User: The target is a MmcQ/YjbR family DNA-binding protein from Rhizobiaceae.

Target sequence: MRTEDLEKRALGLPGAVESAHFGKRDFRVGNRIFMSLPEAGRAVVKFTPDQQKLFLETEPGVCAAVPGGWGLKGWTSVYFADADEDIIGHVMDTAWRNVAPKTLIKTTAGD

Starting minibinder: SIRQLHRNVKQALRELRALVRAGNKDGIKDQAQIIQRLDGEYEREKERARREGRLSPEVKRLLAEMEAYIKEAIAILDANQ

The two are predicted to dock like this:
């Protein structure tokens, strides 16, 4: 999955916009960050510990805990270059839902 | 560069302090993403400098200052969960 494909998929989520801080790109909904791009081929998301455990068990070639205390808090690296697009879609949807406004979640989930 | 990273880390801590003073809870949570990323950049730069033997007094000072800024930022984030 190329970076351009990741961007297109991220921006396809309801209310998603791209932003940047200190020269590194991120993606936001409702002015909250749901995914960042710290370097080529690796995105970072924040999962709950339970969500992270599930993705680490089911997608160990794609998802990895960020080293140190960050990983224990749910911060997760996503290696998307060779990942299945459906897996990346599930990762993004999960991260997006964690921070999206409730009204926006209801609109996408209802229909 | 290490000097640019040092400026960014220092600025991110200043922004975090301002968010705390403002009581901006959502801003603090988003700043955690920024601090997490900068900590990763710091660790990679520290390892690169050690591996390449580039530990001049200036580089050592910048690394030590960034370590202190990041530790303070993490403490603030932990206190404001």
């Amino acid at each position: 999955m190329r970076t351009e494909d990741l961007e297109k998929r991220a921006l396809g989520l309801p209310g998603a916009v791209e932003s940047a801080h200190f020269g590194k790109r991120d993606f936001r909904v409702g002015n909250r960050i749901f995914m960042s791009l710290p370097e080529a081929g690796r995105a970072v998301v924040k999962f709950t510990p339970d969500q992270q455990k599930l993705f680490l068990e089911t997608e160990p070639g794609v998802c990895a805990a960020v080293p140190g205390g960050w990983g224990l808090k749910g911060w997760t690296s996503v290696y998307f270059a060779d990942a299945d697009e459906d897996i990346i879609g599930h990762v993004m949807d999960t991260a997006w839902r964690n921070v999206a406004p409730k009204t926006l979640i209801k609109t996408t989930a209802g229909d | 560069s290490i000097r640019q990273l040092h400026r960014n880390v220092k600025q991110a801590l200043r922004e975090l302090r301002a968010l705390v003073r403002a009581g901006n809870k959502d801003g603090i949570k988003d700043q955690a993403q920024i601090i997490q990323r900068l900590d990763g950049e710091y660790e990679r730069e520290k390892e690169r400098a050690r591996r390449e033997g580039r530990l001049s007094p200036e580089v050592k000072r910048l690394l030590a200052e960034m370590e202190a800024y990041i530790k303070e930022a993490i403490a603030i984030l932990d206190a404001n969960q």

All structures and binding outcomes here come from computation, not from experiment.

The first trial changes the binder with N8D and R44K. N8 rests against target F22, and R44 sits near the like-charged target R42. Does the pair sacrifice predicted binding strength?

Reply: No, predicted strength is preserved, and the starting design remains the baseline. D8 still meets F22. K44 forms a salt bridge with target E39 but stays close to R42, which may limit any benefit.

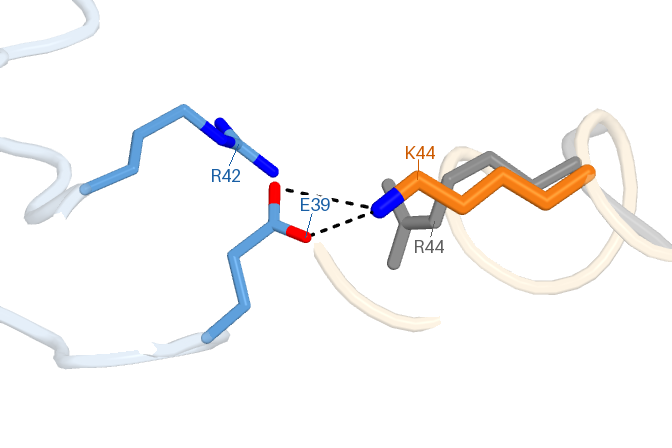
R44K near target E39 and R42, with the old side chain gray, the new one orange and target residues blue. Dashes in these pictures mark polar contacts in a single prediction; the text goes by what most predictions agree on, which may be fewer bonds.

User: Binder D26, in helix 2, lies against target R32 and forms a salt bridge with it. If we make D26N, do we lose predicted affinity?

Reply: No, predicted affinity is about the same, so the baseline stands. N26 keeps the contact and hydrogen-bonds to R32. A neutral amide of similar size seems an adequate substitute for the charge.

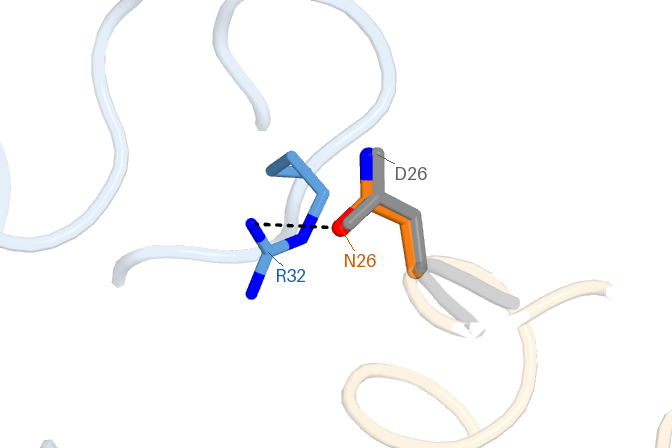
D26N beside target R32.

User: Binder K29 only grazes target R32. Does K29Q reduce the computed affinity?

Reply: No, it leaves computed affinity much as it is, and the baseline stays. Q29 hydrogen-bonds to R32, but that apparently adds little here.

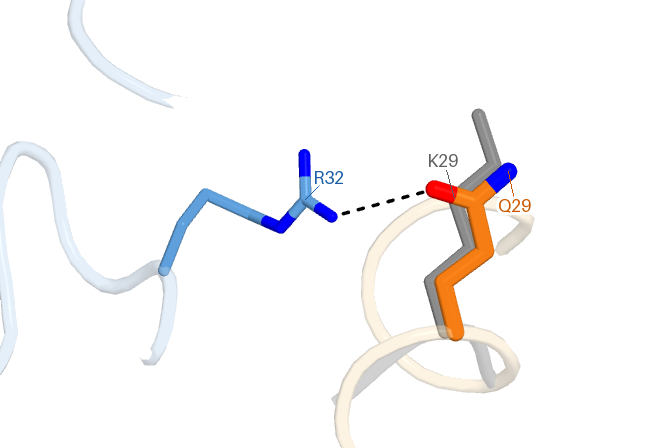
K29Q beside target R32.

User: Back to D26 and its salt bridge with target R32. Weaker or stronger in the model: the binder with D26Q?

Reply: Weaker, so it is set aside. Q26 hydrogen-bonds to R32, but binder D30 loses its salt bridge to R32 and its packing against target I33. Target H21 also trades a bond from binder E15 for one from binder R37. Since asparagine is tolerated, glutamine's extra length is a likelier cause than the missing charge.

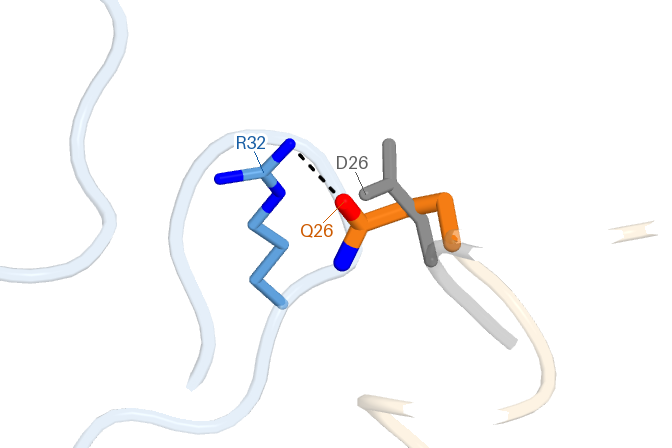
D26Q beside target R32.

User: Binder D26 and D30 both pair with target R32, and D30 also touches target I33 and bonds to its backbone. Does the D26W and D30W variant enhance predicted binding?

Reply: No, it greatly reduces predicted binding and is dropped. The model cannot place this binder reliably, so there are no new contacts to read. Two bulky rings probably fit poorly on this polar patch, though neither can be blamed alone.

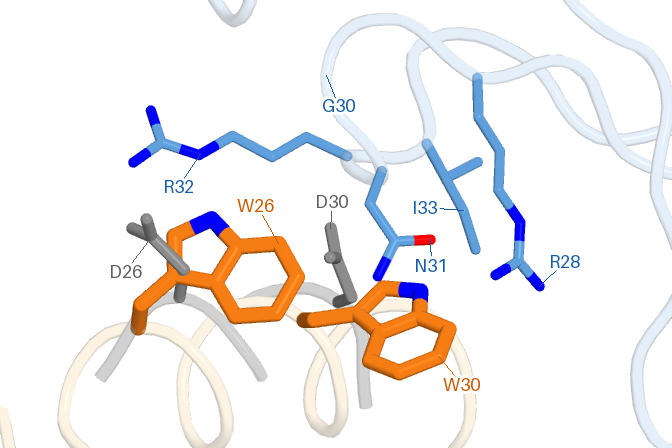
D26W and D30W among target R28, G30, N31, R32 and I33.

User: Suppose N8L were introduced in helix 1, where N8 meets target F22. What would happen to modelled binding?

Reply: It would probably weaken sharply, so N8 stays. L8 still touches F22, and binder K29 now sits near the like-charged target R32. Leucine ordinarily suits an aromatic neighbor, and these contacts do not explain so large a loss.

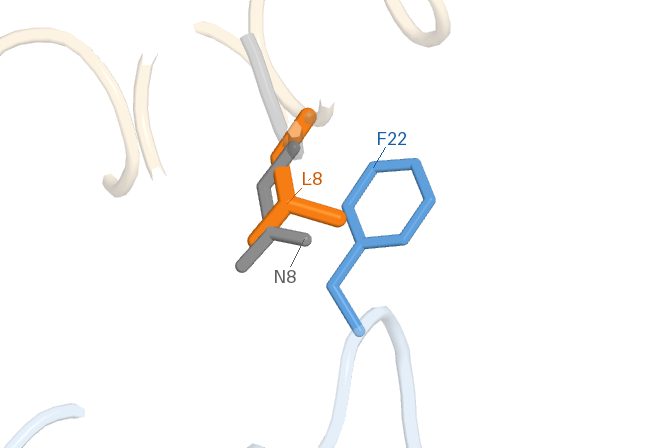
N8L beside target F22.

User: Binder D30 has its salt bridge with target R32 and its backbone bond to target I33, and lies against both. Does D30N sacrifice predicted strength?

Reply: No, predicted strength improves, and this becomes the baseline. N30 gives up the salt bridge but keeps both packing contacts and bonds to the backbones of target N31 and I33. An amide can donate as well as accept hydrogen bonds, which likely suits this exposed backbone. Elsewhere, binder K29 sits near R32, binder E15 loses its bond to target H21, and binder R37 switches from H21's backbone to its side chain.

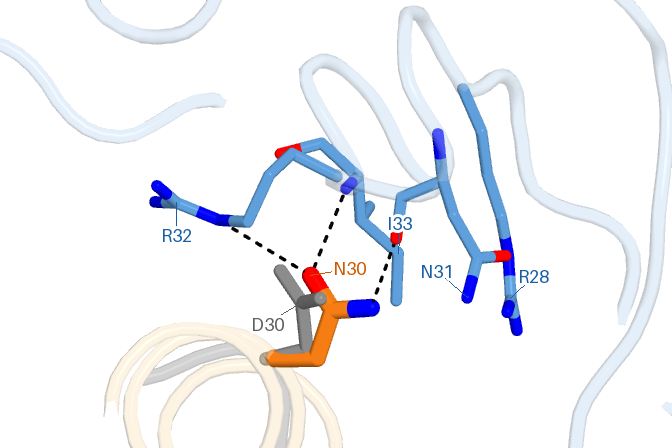
D30N among target R28, N31, R32 and I33.

User: Binder E15, in helix 1, now only brushes target F22. If we make E15P, do we lose predicted affinity?

Reply: Yes, predicted affinity falls steeply, and the change is discarded. No trustworthy bound arrangement emerges. Proline lacks the backbone hydrogen a helix needs, so it probably distorts the helix that faces F22.

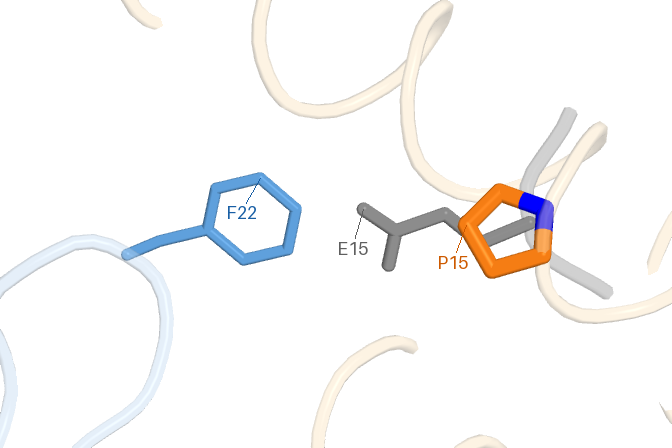
E15P near target F22, with the variant laid onto the earlier design's pose.

User: Binder Q36, in helix 2, lies against target W70 and W75. Does Q36F reduce the computed affinity?

Reply: Yes, it reduces computed affinity greatly, so Q36 stays. F36 keeps both tryptophans and reaches target V44 and V66 too. However, binder Q33 loses a hydrogen bond to the V44 backbone, and binder R37 loses its bond to target H21. The rigid ring may gain its contacts by pushing the helix out of position.

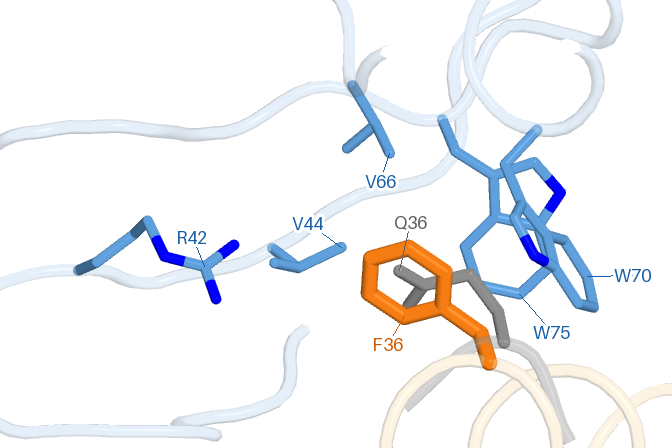
Q36F among target R42, V44, V66, W70 and W75.

User: Back to E15 and its glancing contact with target F22. Weaker or stronger in the model: the binder with E15D?

Reply: Neither, and the baseline holds. D15 also just skims F22. Side-chain length seems unimportant here, which fits the idea that proline's trouble lies in the backbone.

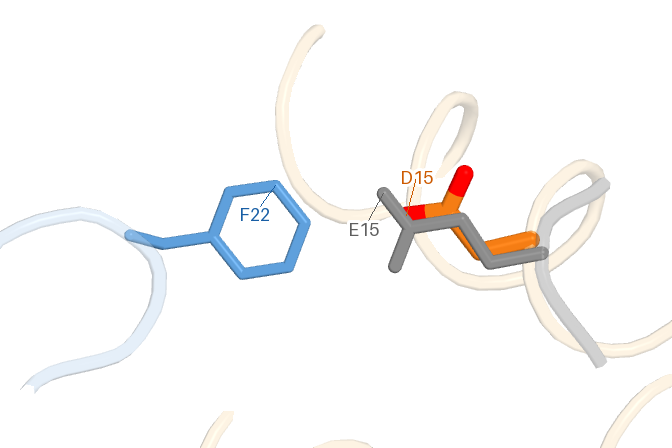
E15D near target F22.

User: Binder A32 touches target W75, while binder D39 lies against target W70 and hydrogen-bonds to it. Does the A32W and D39L variant enhance predicted binding?

Reply: No, predicted binding is far weaker, and neither change is kept. The model finds no dependable docking. Tryptophan may be too large for alanine's space, and leucine's side chain cannot hydrogen-bond to W70, but this trial cannot separate those explanations.

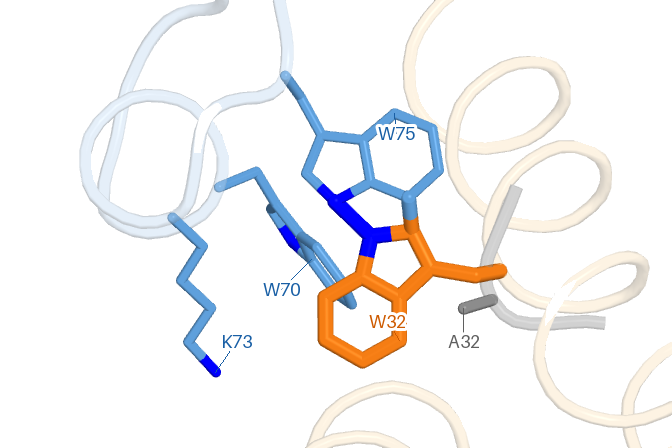
A32W near target W70, K73 and W75.

User: Suppose A32D and Q36N were introduced together. Binder A32 meets target W75, and binder Q36 meets both W70 and W75. What would happen to modelled binding?

Reply: It would probably weaken, so the baseline stays. Both new residues touch the same tryptophans as before, leaving the contacts uninformative. A charge against W75 could be costly, or the shorter amide could fit less snugly.

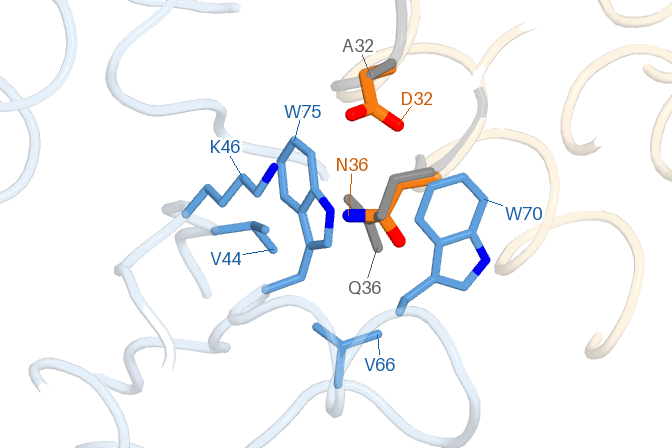
A32D and Q36N near target V44, K46, V66, W70 and W75.

User: In the D30N baseline, binder K29 lies against target R32, positive beside positive. Does K29Q sacrifice predicted strength in this setting?

Reply: No, predicted strength improves, and K29Q joins the baseline. Q29 only lightly touches target R32 and V99. Binder E15 regains its bond to target H21, and binder R37 returns to H21's backbone. Relief of charge repulsion is the likely reason. The same change makes little difference in the starting design, where K29 hardly meets R32 and the acidic D30 may offset its charge.

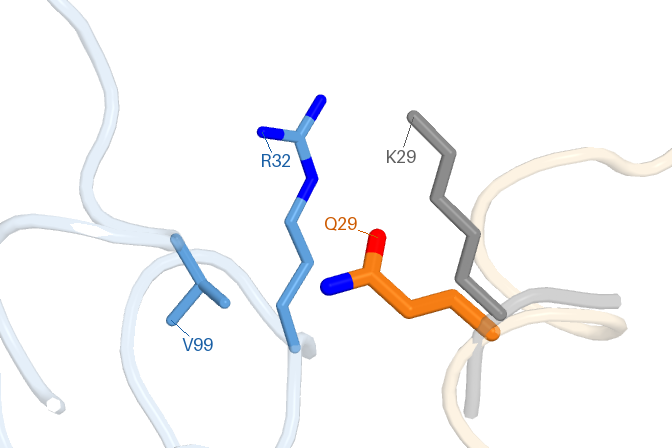
K29Q near target R32 and V99.

User: Binder D39 rests against target W70 and hydrogen-bonds to it. If we make D39H, do we lose predicted affinity?

Reply: No, predicted affinity is kept, though without a gain the baseline retains D39. H39 preserves both interactions. A hydrogen-bonding partner for W70 may matter more than a negative charge.

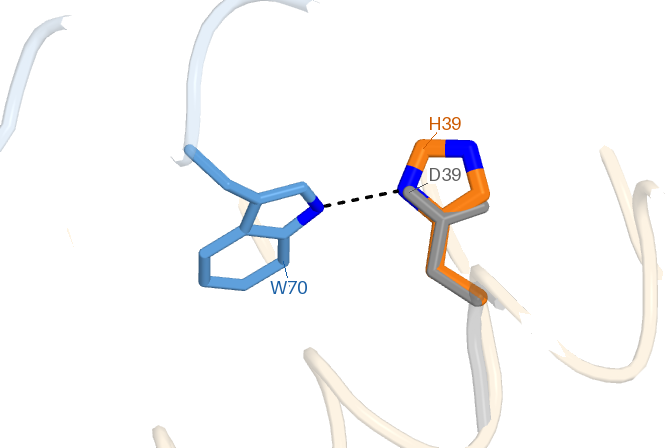
D39H beside target W70.

User: Binder Q36 lies against target W70 and W75. Binder R37 bonds to the backbone of target H21 and touches target K24 and P38. Does Q36Y with R37E reduce the computed affinity?

Reply: Yes, the pair reduces computed affinity and is not kept. Y36 bonds to target R42 and meets target V44, V66 and W70, but leaves W75. E37 bonds to target H21 and S36 and keeps P38, but leaves K24. Binder E15 loses its H21 bond, and binder Q33 no longer packs against S36. The new bonds apparently fail to repay the disturbance, and either change could be responsible.

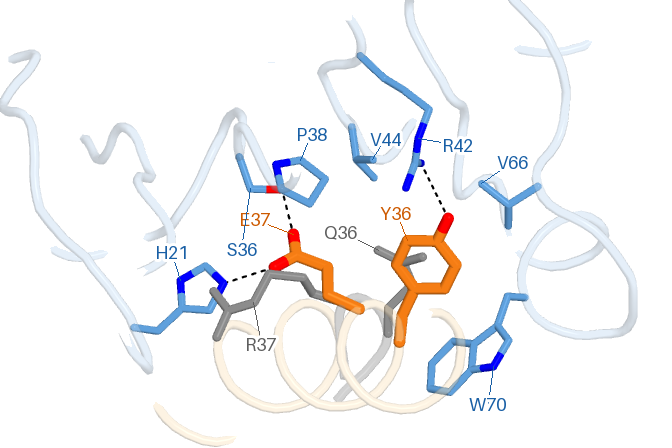
Q36Y and R37E among target H21, S36, P38, R42, V44, V66 and W70.

User: Take Q36 alone, against target W70 and W75. Weaker or stronger in the model: the binder with Q36H?

Reply: Much weaker, so glutamine remains. H36 meets target V44, V66 and W70 but loses W75. Packing is also lost between binder Q33 and target S36, and between binder D39 and W70. Every ring tried here reaches toward the valines while other contacts give way, suggesting that the site suits a slender, flexible side chain.

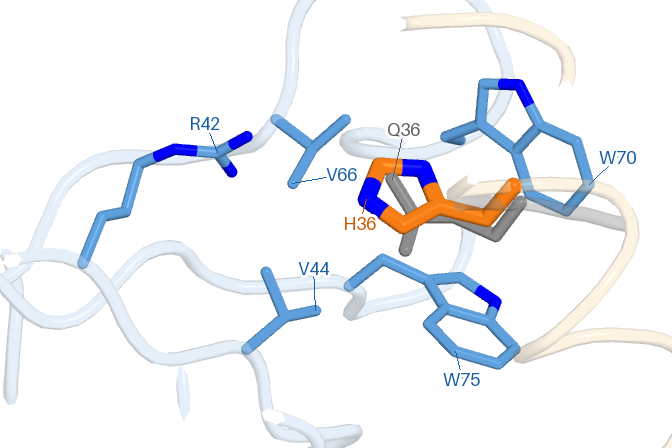
Q36H among target R42, V44, V66, W70 and W75.

User: Binder D26 forms its salt bridge with target R32. Binder Q33 touches target I33, S36 and W75, and hydrogen-bonds to S36 and the backbone of target V44. Does the D26N and Q33A variant enhance predicted binding?

Reply: Yes, it enhances predicted binding, and both changes enter the baseline. N26 touches and hydrogen-bonds to R32. A33 keeps I33 and W75 but gives up both hydrogen bonds, while binder A32 loses contact with W75. A small, helix-favoring residue may sit more comfortably on this hydrophobic patch. D26N alone makes little difference in the starting design, but the baseline has since changed, so neither change can take sole credit.

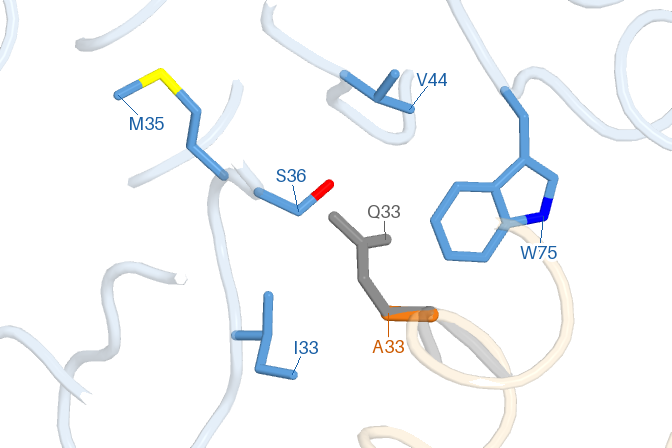
Q33A among target I33, M35, S36, V44 and W75.

User: Suppose N24D and I74V were introduced. Binder N24 is in a loop with no lasting target contact, and binder I74, in helix 3, touches target W70. What would happen to modelled binding?

Reply: Probably little change at all, so the baseline stands. D24 makes no lasting contact either, and V74 still reaches W70. A slightly smaller hydrophobic residue seems sufficient there.

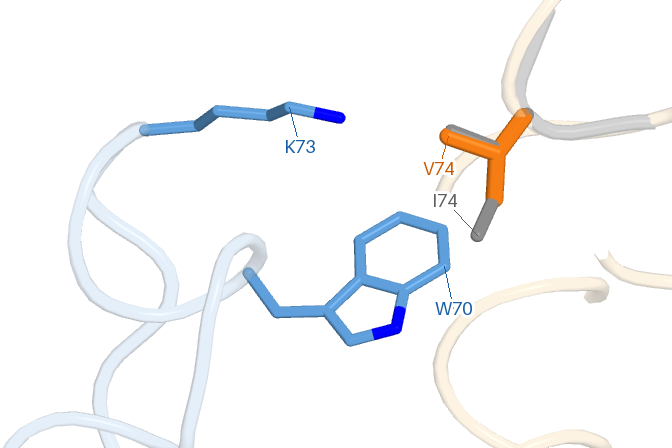
I74V near target W70 and K73.

User: Binder G40, in helix 2, has no consistent contact with the target. Does G40S sacrifice predicted strength?

Reply: No, predicted strength is preserved, and the baseline keeps G40. S40 also makes no consistent contact, which probably explains the indifference.

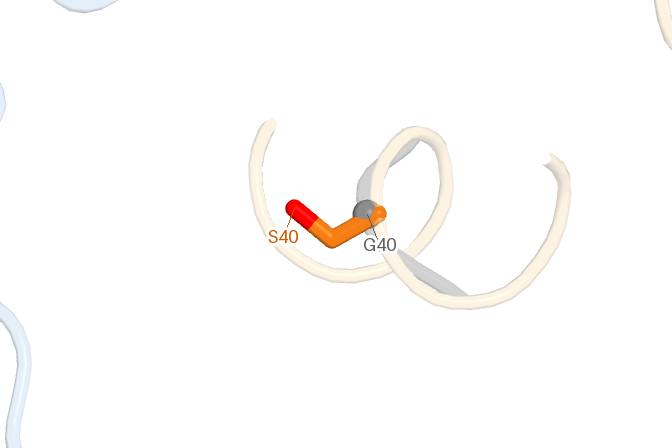
G40S, with no target residue close enough to be drawn.

User: Which design is best overall?

Reply: The one carrying D26N, K29Q, D30N and Q33A. It is predicted to bind far better than the starting design, with a confidently modelled interface.

Final sequence: SIRQLHRNVKQALRELRALVRAGNKNGIQNQAAIIQRLDGEYEREKERARREGRLSPEVKRLLAEMEAYIKEAIAILDANQ

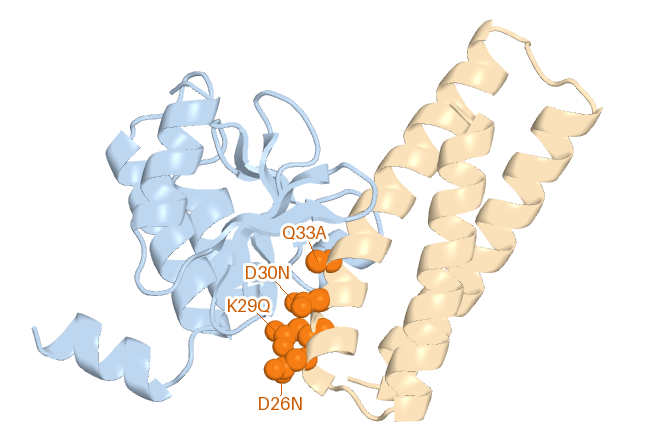
The final complex, with the target pale blue, the binder pale orange and side chains that differ from the start as orange spheres.

User: What does this target want from a binder?

Reply: The predictions favor a binder whose helix 2 carries most of the interface. Near target R32, they favor neutral amides: asparagine at binder position 30 to bond with the backbone of target N31 and I33, and glutamine at 29 in place of a positive charge. Position 26 accepts asparagine or aspartate, but the longer glutamine fares worse.

Against target I33 and W75, alanine at binder position 33 works in company with N26. Target W70 is surrounded by binder I35, Q36, D39 and I74. Glutamine is the best residue tried at 36, position 39 accepts aspartate or histidine as a hydrogen-bonding partner, and 74 tolerates valine.

Target H21 and F22 are held by binder N8, Q11, A12, E15, I34, R37 and L38, with I34 and L38 supplying hydrophobic packing and E15 and R37 hydrogen bonds. Binder D78 adds a salt bridge to target K73. Several of these positions are never varied, so their preferences remain untested.

The predictions disfavor rings at 36, proline at 15, leucine at 8, paired tryptophans at 26 and 30, and A32W with D39L. Overall, they favor modest side chains that leave neighboring contacts in place over larger ones that touch more of the target.